User: Which surface does this nanobody cover on its target, a bacterial four helix bundle protein?

Target: MAKINSFEEINAWKESRDFNKAIYELTNRGDFEKDFDLKRQIRRASVSISSNIAEGFERNTNREFIHFLYVSKASAGEVRSQLYLALDLGYLEKEEFIILKEKIENISKMLSGFIKYLDN

Starting nanobody: AVQLQASGGGFVQPGGSLRLSCAASGFTVSDNDMGWFRQAPGKEREFVSYIISIEGVTYYADSVKGRFTISRDNSKNTVYLQMNSLRAEDTATYYCAKINIVNFSRLEFTVDYWGQGTQVTVSS

The two are predicted to dock like this:
């Protein structure tokens, strides 16, 4: 009964992919681009979201998948915290911060829903 | 009581189209994983397609991929199977089912309830 399946079909992965692009665009602009340390940290945390979804999917069980989805959710929290710092330092405007914060919060909610589905 | 009633079968020529319906009672379709299966005379019942409750993710057997589309209408508590480009080998009794995905990555499932079947006959 095993069939070909694909993590590219998972909405949380798709949203995290789009979010990664947004973070790279943000961190290539203005004063953010010059903050090597924060740029590197937020990019790593953002990429970790999509990477852990993909890795968890490729594992052999729902339990293993859930573990990696929790790592993705933790990374989403890390990005959200770093966005507050970027706002405080003047690296992005309030409107853009609100949009990105809502996107990462939505990704976190999607991850939680998926974890709940797999754990049933 | 759980009931699943498949309908919409009939006779169709090769290349034709049919839309099957599966009306459910006793549970909410949008909260559950649902599947379509088929059984040709003298053969084992085989998987055709499913739709899962999380994100509406769909899967198809290789033999029907690109030709069949599973969908649902939550207001009617109904699952559909749109069958296009029908072939003689699609001739079978089609069943809808309430399923339980036990391994998401490997597409492993069990069937909780079978519906009554509807006959699809593709002949020239």
């Amino acid at each position: 009964m095993a069939k070909i399946n694909s993590f590219e079909e998972i909405n949380a992965w798709k949203e995290s992919r789009d979010f990664n692009k947004a973070i790279y665009e943000l961190t290539n602009r203005g004063d953010f681009e010059k903050d090597f340390d924060l740029k590197r940290q937020i990019r790593r945390a953002s990429v970790s979201i999509s990477s852990n979804i993909a890795e968890g999917f490729e594992r052999n069980t729902n339990r293993e998948f859930i573990h990696f989805l929790y790592v993705s959710k933790a990374s989403a929290g890390e990005v959200r915290s770093q966005l507050y710092l970027a706002l405080d330092l003047g690296y992005l405007e309030k409107e853009e911060f609100i949009i990105l914060k809502e996107k990462i919060e939505n990704i976190s909610k999607m991850l939680s829903g998926f974890i709940k589905y797999l754990d049933n | 009581a759980v009931q699943l009633q498949a309908s919409g079968g009939g006779f169709v020529q090769p290349g034709g189209s049919l839309r099957l319906s599966c009306a459910a009672s006793g549970f909410t379709v949008s909260d559950n994983d649902m599947g379509w299966f088929r059984q040709a005379p003298g053969k084992e019942r085989e998987f055709v397609s499913y739709i899962i409750s999380i994100e509406g993710v769909t899967y198809y057997a290789d033999s029907v991929k690109g030709r069949f589309t599973i969908s649902r209408d939550n207001s009617k508590n109904t699952v559909y199977l749109q069958m296009n480009s029908l072939r003689a080998e699609d001739t079978a009794t089609y069943y809808c089912a309430k399923i339980n995905i036990v391994n998401f990555s490997r597409l492993e499932f069990t069937v909780d309830y079978w519906g009554q079947g509807t006959q699809v006959t593709v002949s020239s």

Model: It covers a hydrophobic patch formed by the target's helical residues I10, F57, F65, F114, Y117 and L118, bordered by polar N5, N11, N60 and N62. Numbering is sequential along each chain, not by an antibody scheme. Every structure and outcome here is computed rather than measured.

User: What does D33A do in the binder's CDR1?

Model: Predicted binding is far weaker. D33 lies against target Y117 and hydrogen-bonds to it; with alanine, the binder has no reliable placement. The carboxylate probably helps anchor that tyrosine. The starting design remains the current lead.

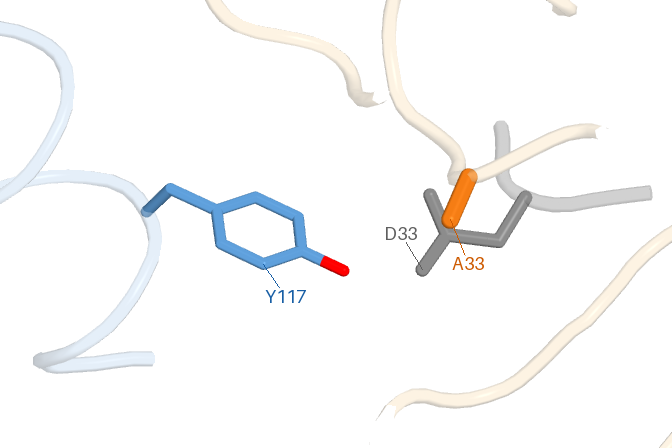
D33A beside target Y117, with the old side chain gray, the new one orange and the target blue. Here and below, any dashes link polar atoms that lie close in one sampled model; the description keeps to bonds found in a majority of the models.

User: And N100K, in CDR3?

Model: This step is a predicted gain and is carried forward. N100 has no lasting target contact, whereas lysine hydrogen-bonds to the backbone of target N120, plausibly thanks to its longer reach. Binder F104 also gains contact with target Y117.

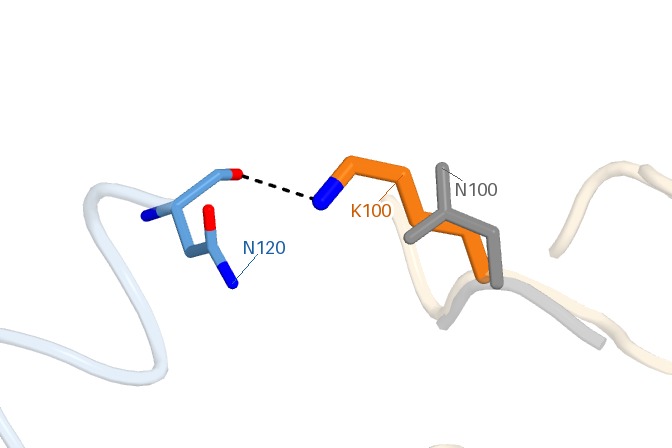
N100K with target N120.

User: How does N103F fare in the same loop?

Model: Computed binding goes down, so N103 stays. Its hydrogen bond to the target's N60 backbone gives way to a ring that only grazes N60, T61 and N62. Binder S105 and R106 also lose their hydrogen bonds to the target, suggesting that the disturbance spreads along the loop.

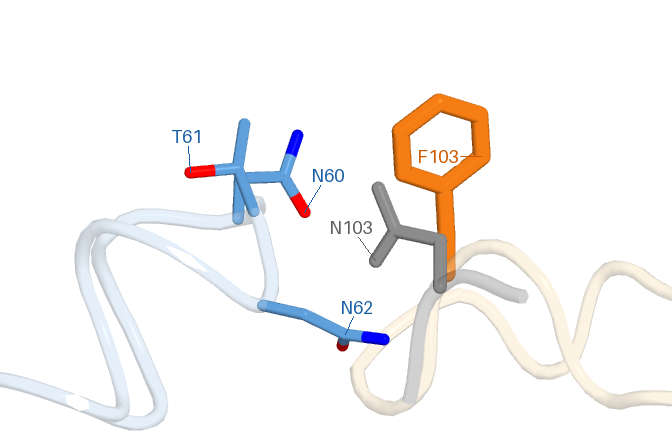
N103F with target N60, T61 and N62.

User: What about N103T/R106E?

Model: The pair brings a large predicted loss and is dropped. In the current lead, both CDR3 residues hydrogen-bond to target N60, while the variant has no dependable bound arrangement. The shorter side chain, the charge reversal or both could be responsible.

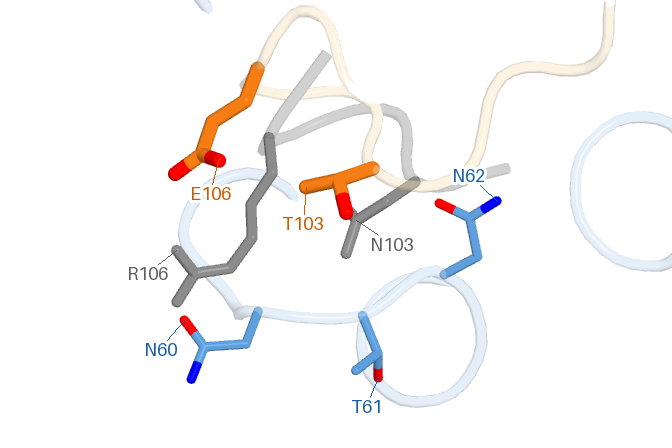
N103T/R106E with target N60, T61 and N62.

User: And N103S alone?

Model: Predicted binding is much weaker, and asparagine is retained. The complex can no longer be modelled with confidence. Serine can hydrogen-bond, but may be too short to reach the target's N60 backbone as asparagine does.

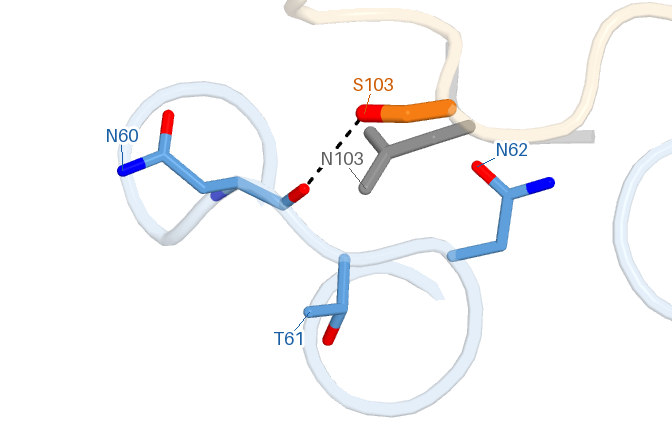
N103S with target N60, T61 and N62.

User: What happens with Y59F/S105D?

Model: Computed binding goes down sharply, so neither is kept. Y59 in CDR2 rests on target I4 and N5, and S105 in CDR3 sits against target F57, hydrogen-bonding to its backbone. The variant finds no convincing position. Aspartate may place a charge too near the hydrophobic patch, but the missing tyrosine hydroxyl could also matter.

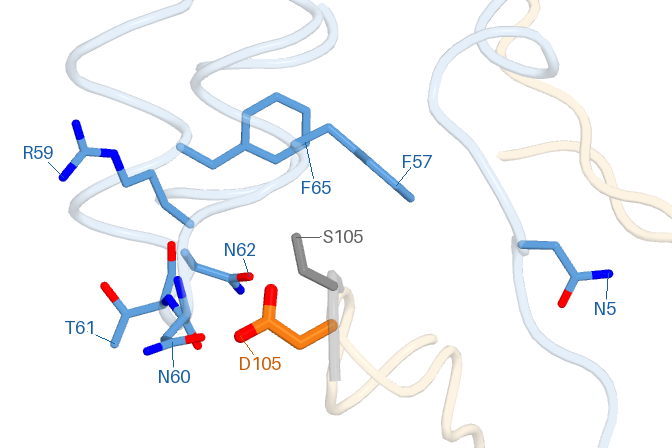
S105D with target residues including F57, N60 and N62.

User: What does V102Y do in CDR3?

Model: Predicted binding is about the same, and valine stays. Both residues hydrogen-bond to target N62 through their own backbone, which probably explains why the side chain can change.

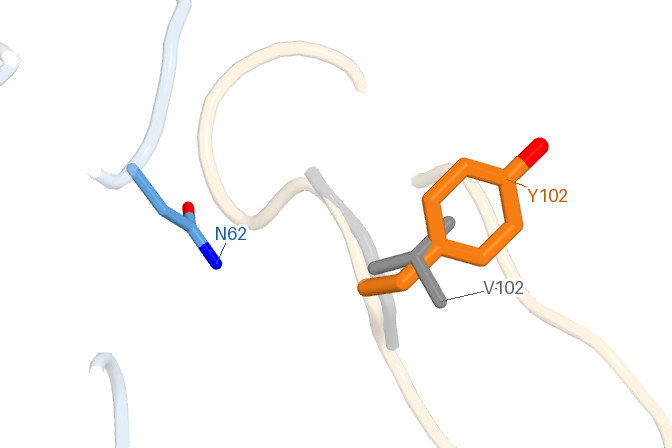
V102Y with target N62.

User: And I101R next door?

Model: It gives a large predicted loss and is set aside. I101 only brushes target N62 and Y117, yet arginine leaves the binder's placement uncertain. Such light contacts do not explain the size of the loss; a long, charged side chain may fit poorly here.

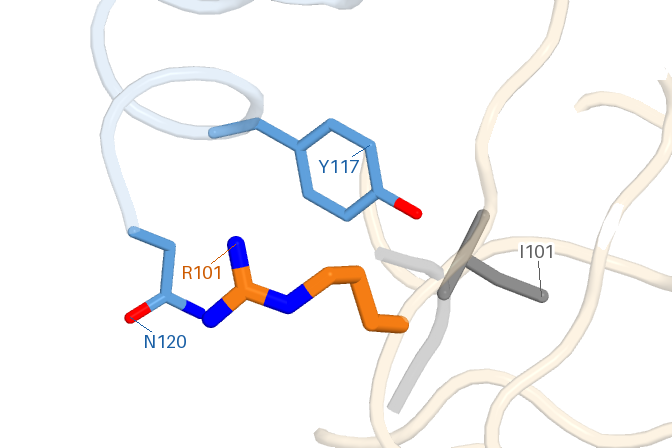
I101R with target Y117 and N120.

User: How about E55D, in CDR2?

Model: Computed binding holds level, and the current lead keeps glutamate. The shorter aspartate still rests against target N11 but no longer hydrogen-bonds to it, and binder R106 loses its bond to target N60. Those bonds appear dispensable here.

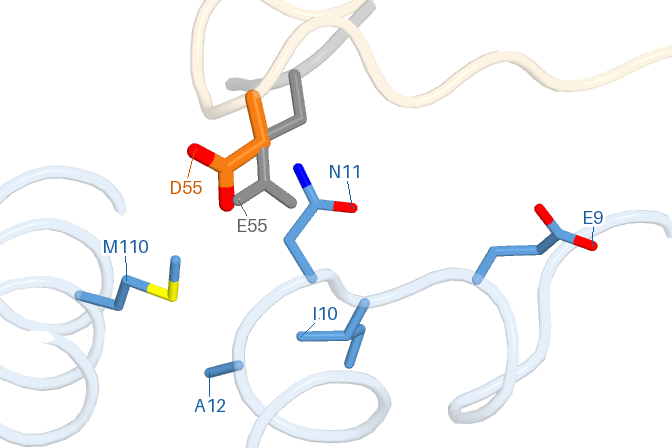
E55D with target I10, N11 and A12.

User: What comes of E55Q/I101Y?

Model: Predicted binding is far weaker, so both are discarded. With no trustworthy complex, nothing shows what replaces E55's contacts with target N11 or I101's light touch on target Y117. Crowding at binder position 101 would fit the arginine result, but removing the charge at 55 may contribute.

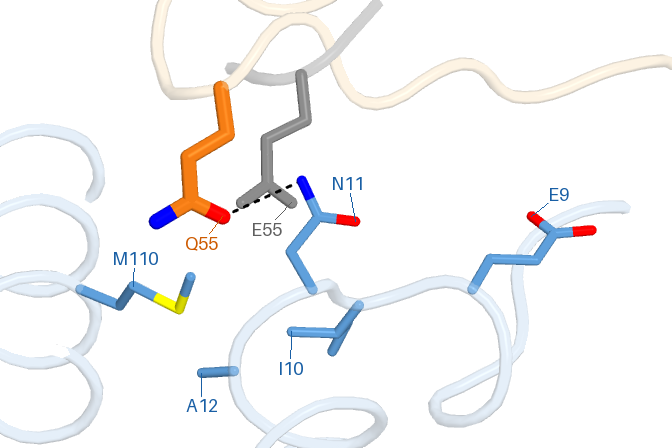
E55Q with target I10, N11 and A12.

User: And N103R/L107N in CDR3?

Model: This step is a predicted loss and is not kept. Arginine preserves the hydrogen bond to the target's N60 backbone and also bonds to its side chain. Leucine leans on target N5, whereas asparagine merely skims I4 and N5. Poorer packing may outweigh the added bond, though neither edit is isolated.

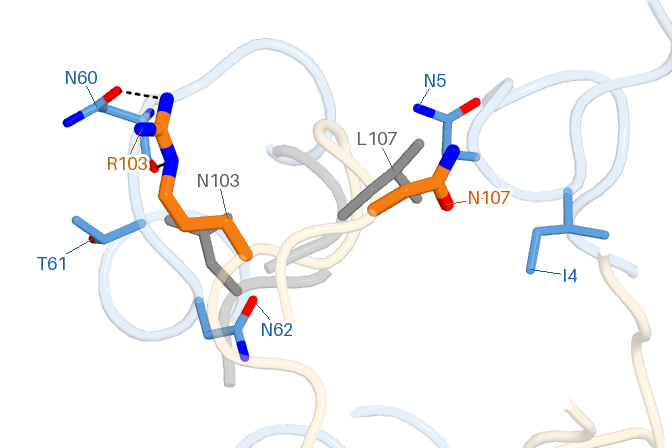
N103R/L107N with target I4, N5, N60, T61 and N62.

User: What about L107Q by itself?

Model: There is little predicted change, so leucine remains. Glutamine still lies against target N5, although binder F104 loses contact with target Y117. It may be long enough to stand in for leucine at this polar edge.

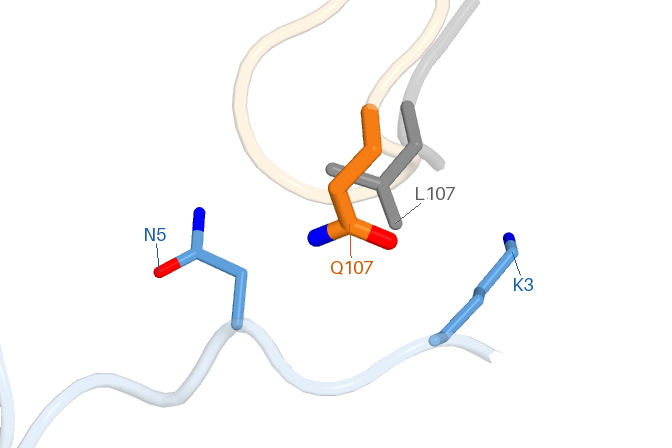
L107Q with target K3 and N5.

User: How does F104Y fare in CDR3?

Model: Computed binding is essentially unchanged, and F104 stays. Tyrosine loses contact with target N5 and Y117, but keeps the backbone hydrogen bond to N62 and still nestles among I10, F57, F65, F114 and L118. Either aromatic ring seems to suit this patch.

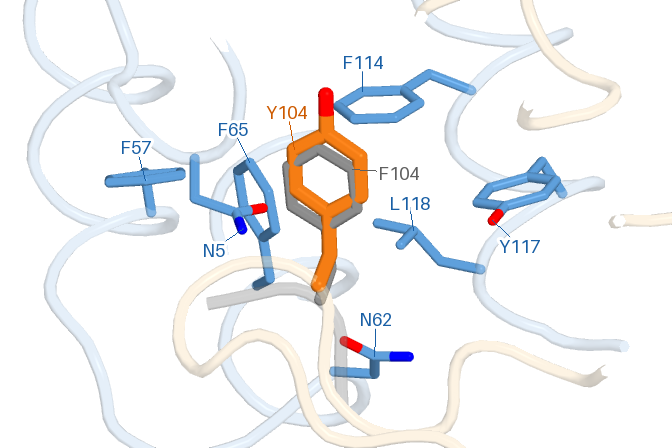
F104Y with target residues including F57, F65, F114 and L118.

User: What does I52L/T58L do in CDR2?

Model: Predicted binding is stronger, and both edits join N100K in the current lead. The contacts do not explain why. L52 touches target Y117 more lightly than isoleucine, neither residue at 58 steadily meets the target, and binder E55 stops packing against target N11. An effect on loop shape is possible, but neither edit can be credited alone.

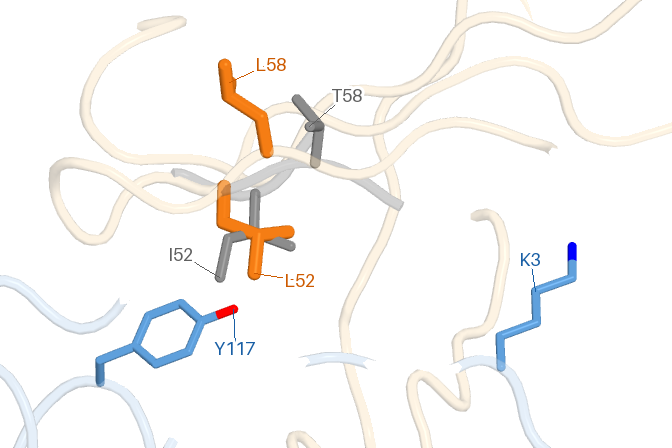
I52L/T58L with target K3 and Y117.

User: And V57L, also in CDR2?

Model: Computed binding goes up greatly, and the edit is carried forward. Valine makes only glancing contact with target N5, as leucine does with E9. However, binder E55 now presses against target I10 and N11 and hydrogen-bonds to the N11 backbone, while binder R106 loses its bond to target N60. Leucine may act indirectly by seating CDR2 better.

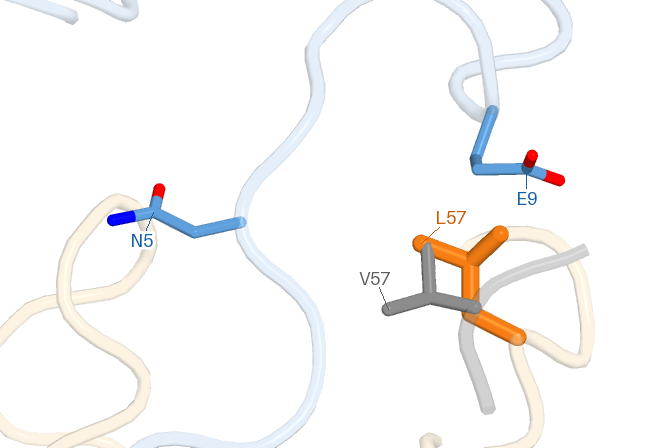
V57L with target N5 and E9.

User: What happens with F104S?

Model: The predicted loss is large, so phenylalanine stays. Its ring meets target I10, F57, F65, F114 and L118, whereas the serine variant has no credible docking position. A small polar side chain presumably cannot cover this patch as phenylalanine and tyrosine do.

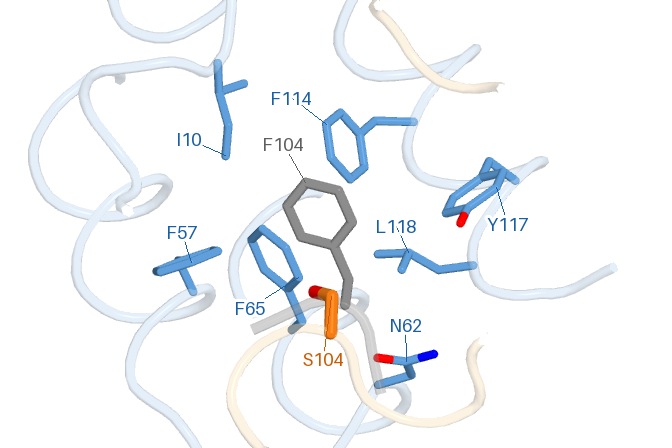
F104S with target residues including I10, F57, F65, F114 and L118.

User: Which design ranks highest overall?

Model: The one carrying I52L/V57L/T58L/N100K, with a confidently modelled interface and far stronger predicted binding than the start.

Its sequence: AVQLQASGGGFVQPGGSLRLSCAASGFTVSDNDMGWFRQAPGKEREFVSYILSIEGLLYYADSVKGRFTISRDNSKNTVYLQMNSLRAEDTATYYCAKIKIVNFSRLEFTVDYWGQGTQVTVSS

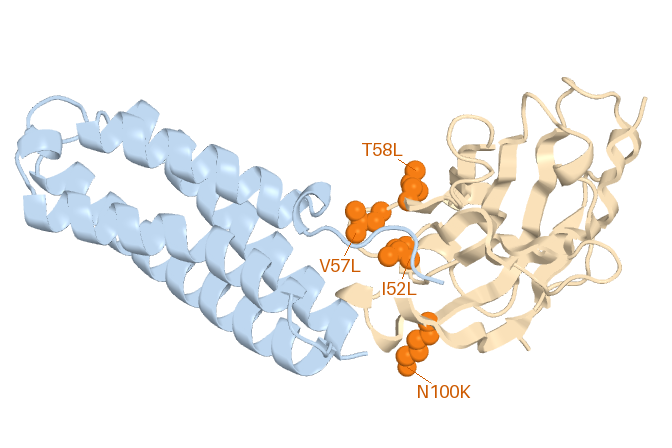
The whole complex, with the target pale blue, the binder pale orange and the side chains that differ from the start as orange spheres.

User: What does this target want from a binder?

Model: The predictions favor an aromatic ring at binder position 104, covering the target's hydrophobic patch. Around it, they favor polar side chains with suitable reach: aspartate at 33 for target Y117, lysine at 100 for the target's N120 backbone and asparagine at 103 for its N60 backbone. Serine at 105 bonds to the target's F57 backbone, though its importance is not isolated.

In CDR2, I54 covers target F114 and Y117, and an acidic residue at 55 sits against target N11. Leucine is favored at 57, and jointly at 52 and 58, despite little direct contact.

The changes to avoid, by these predictions, are alanine at 33, arginine at 101, serine or phenylalanine at 103 and serine at 104. Acidic residues at 105 and 106 and tyrosine at 101 are suspect, but only from paired edits.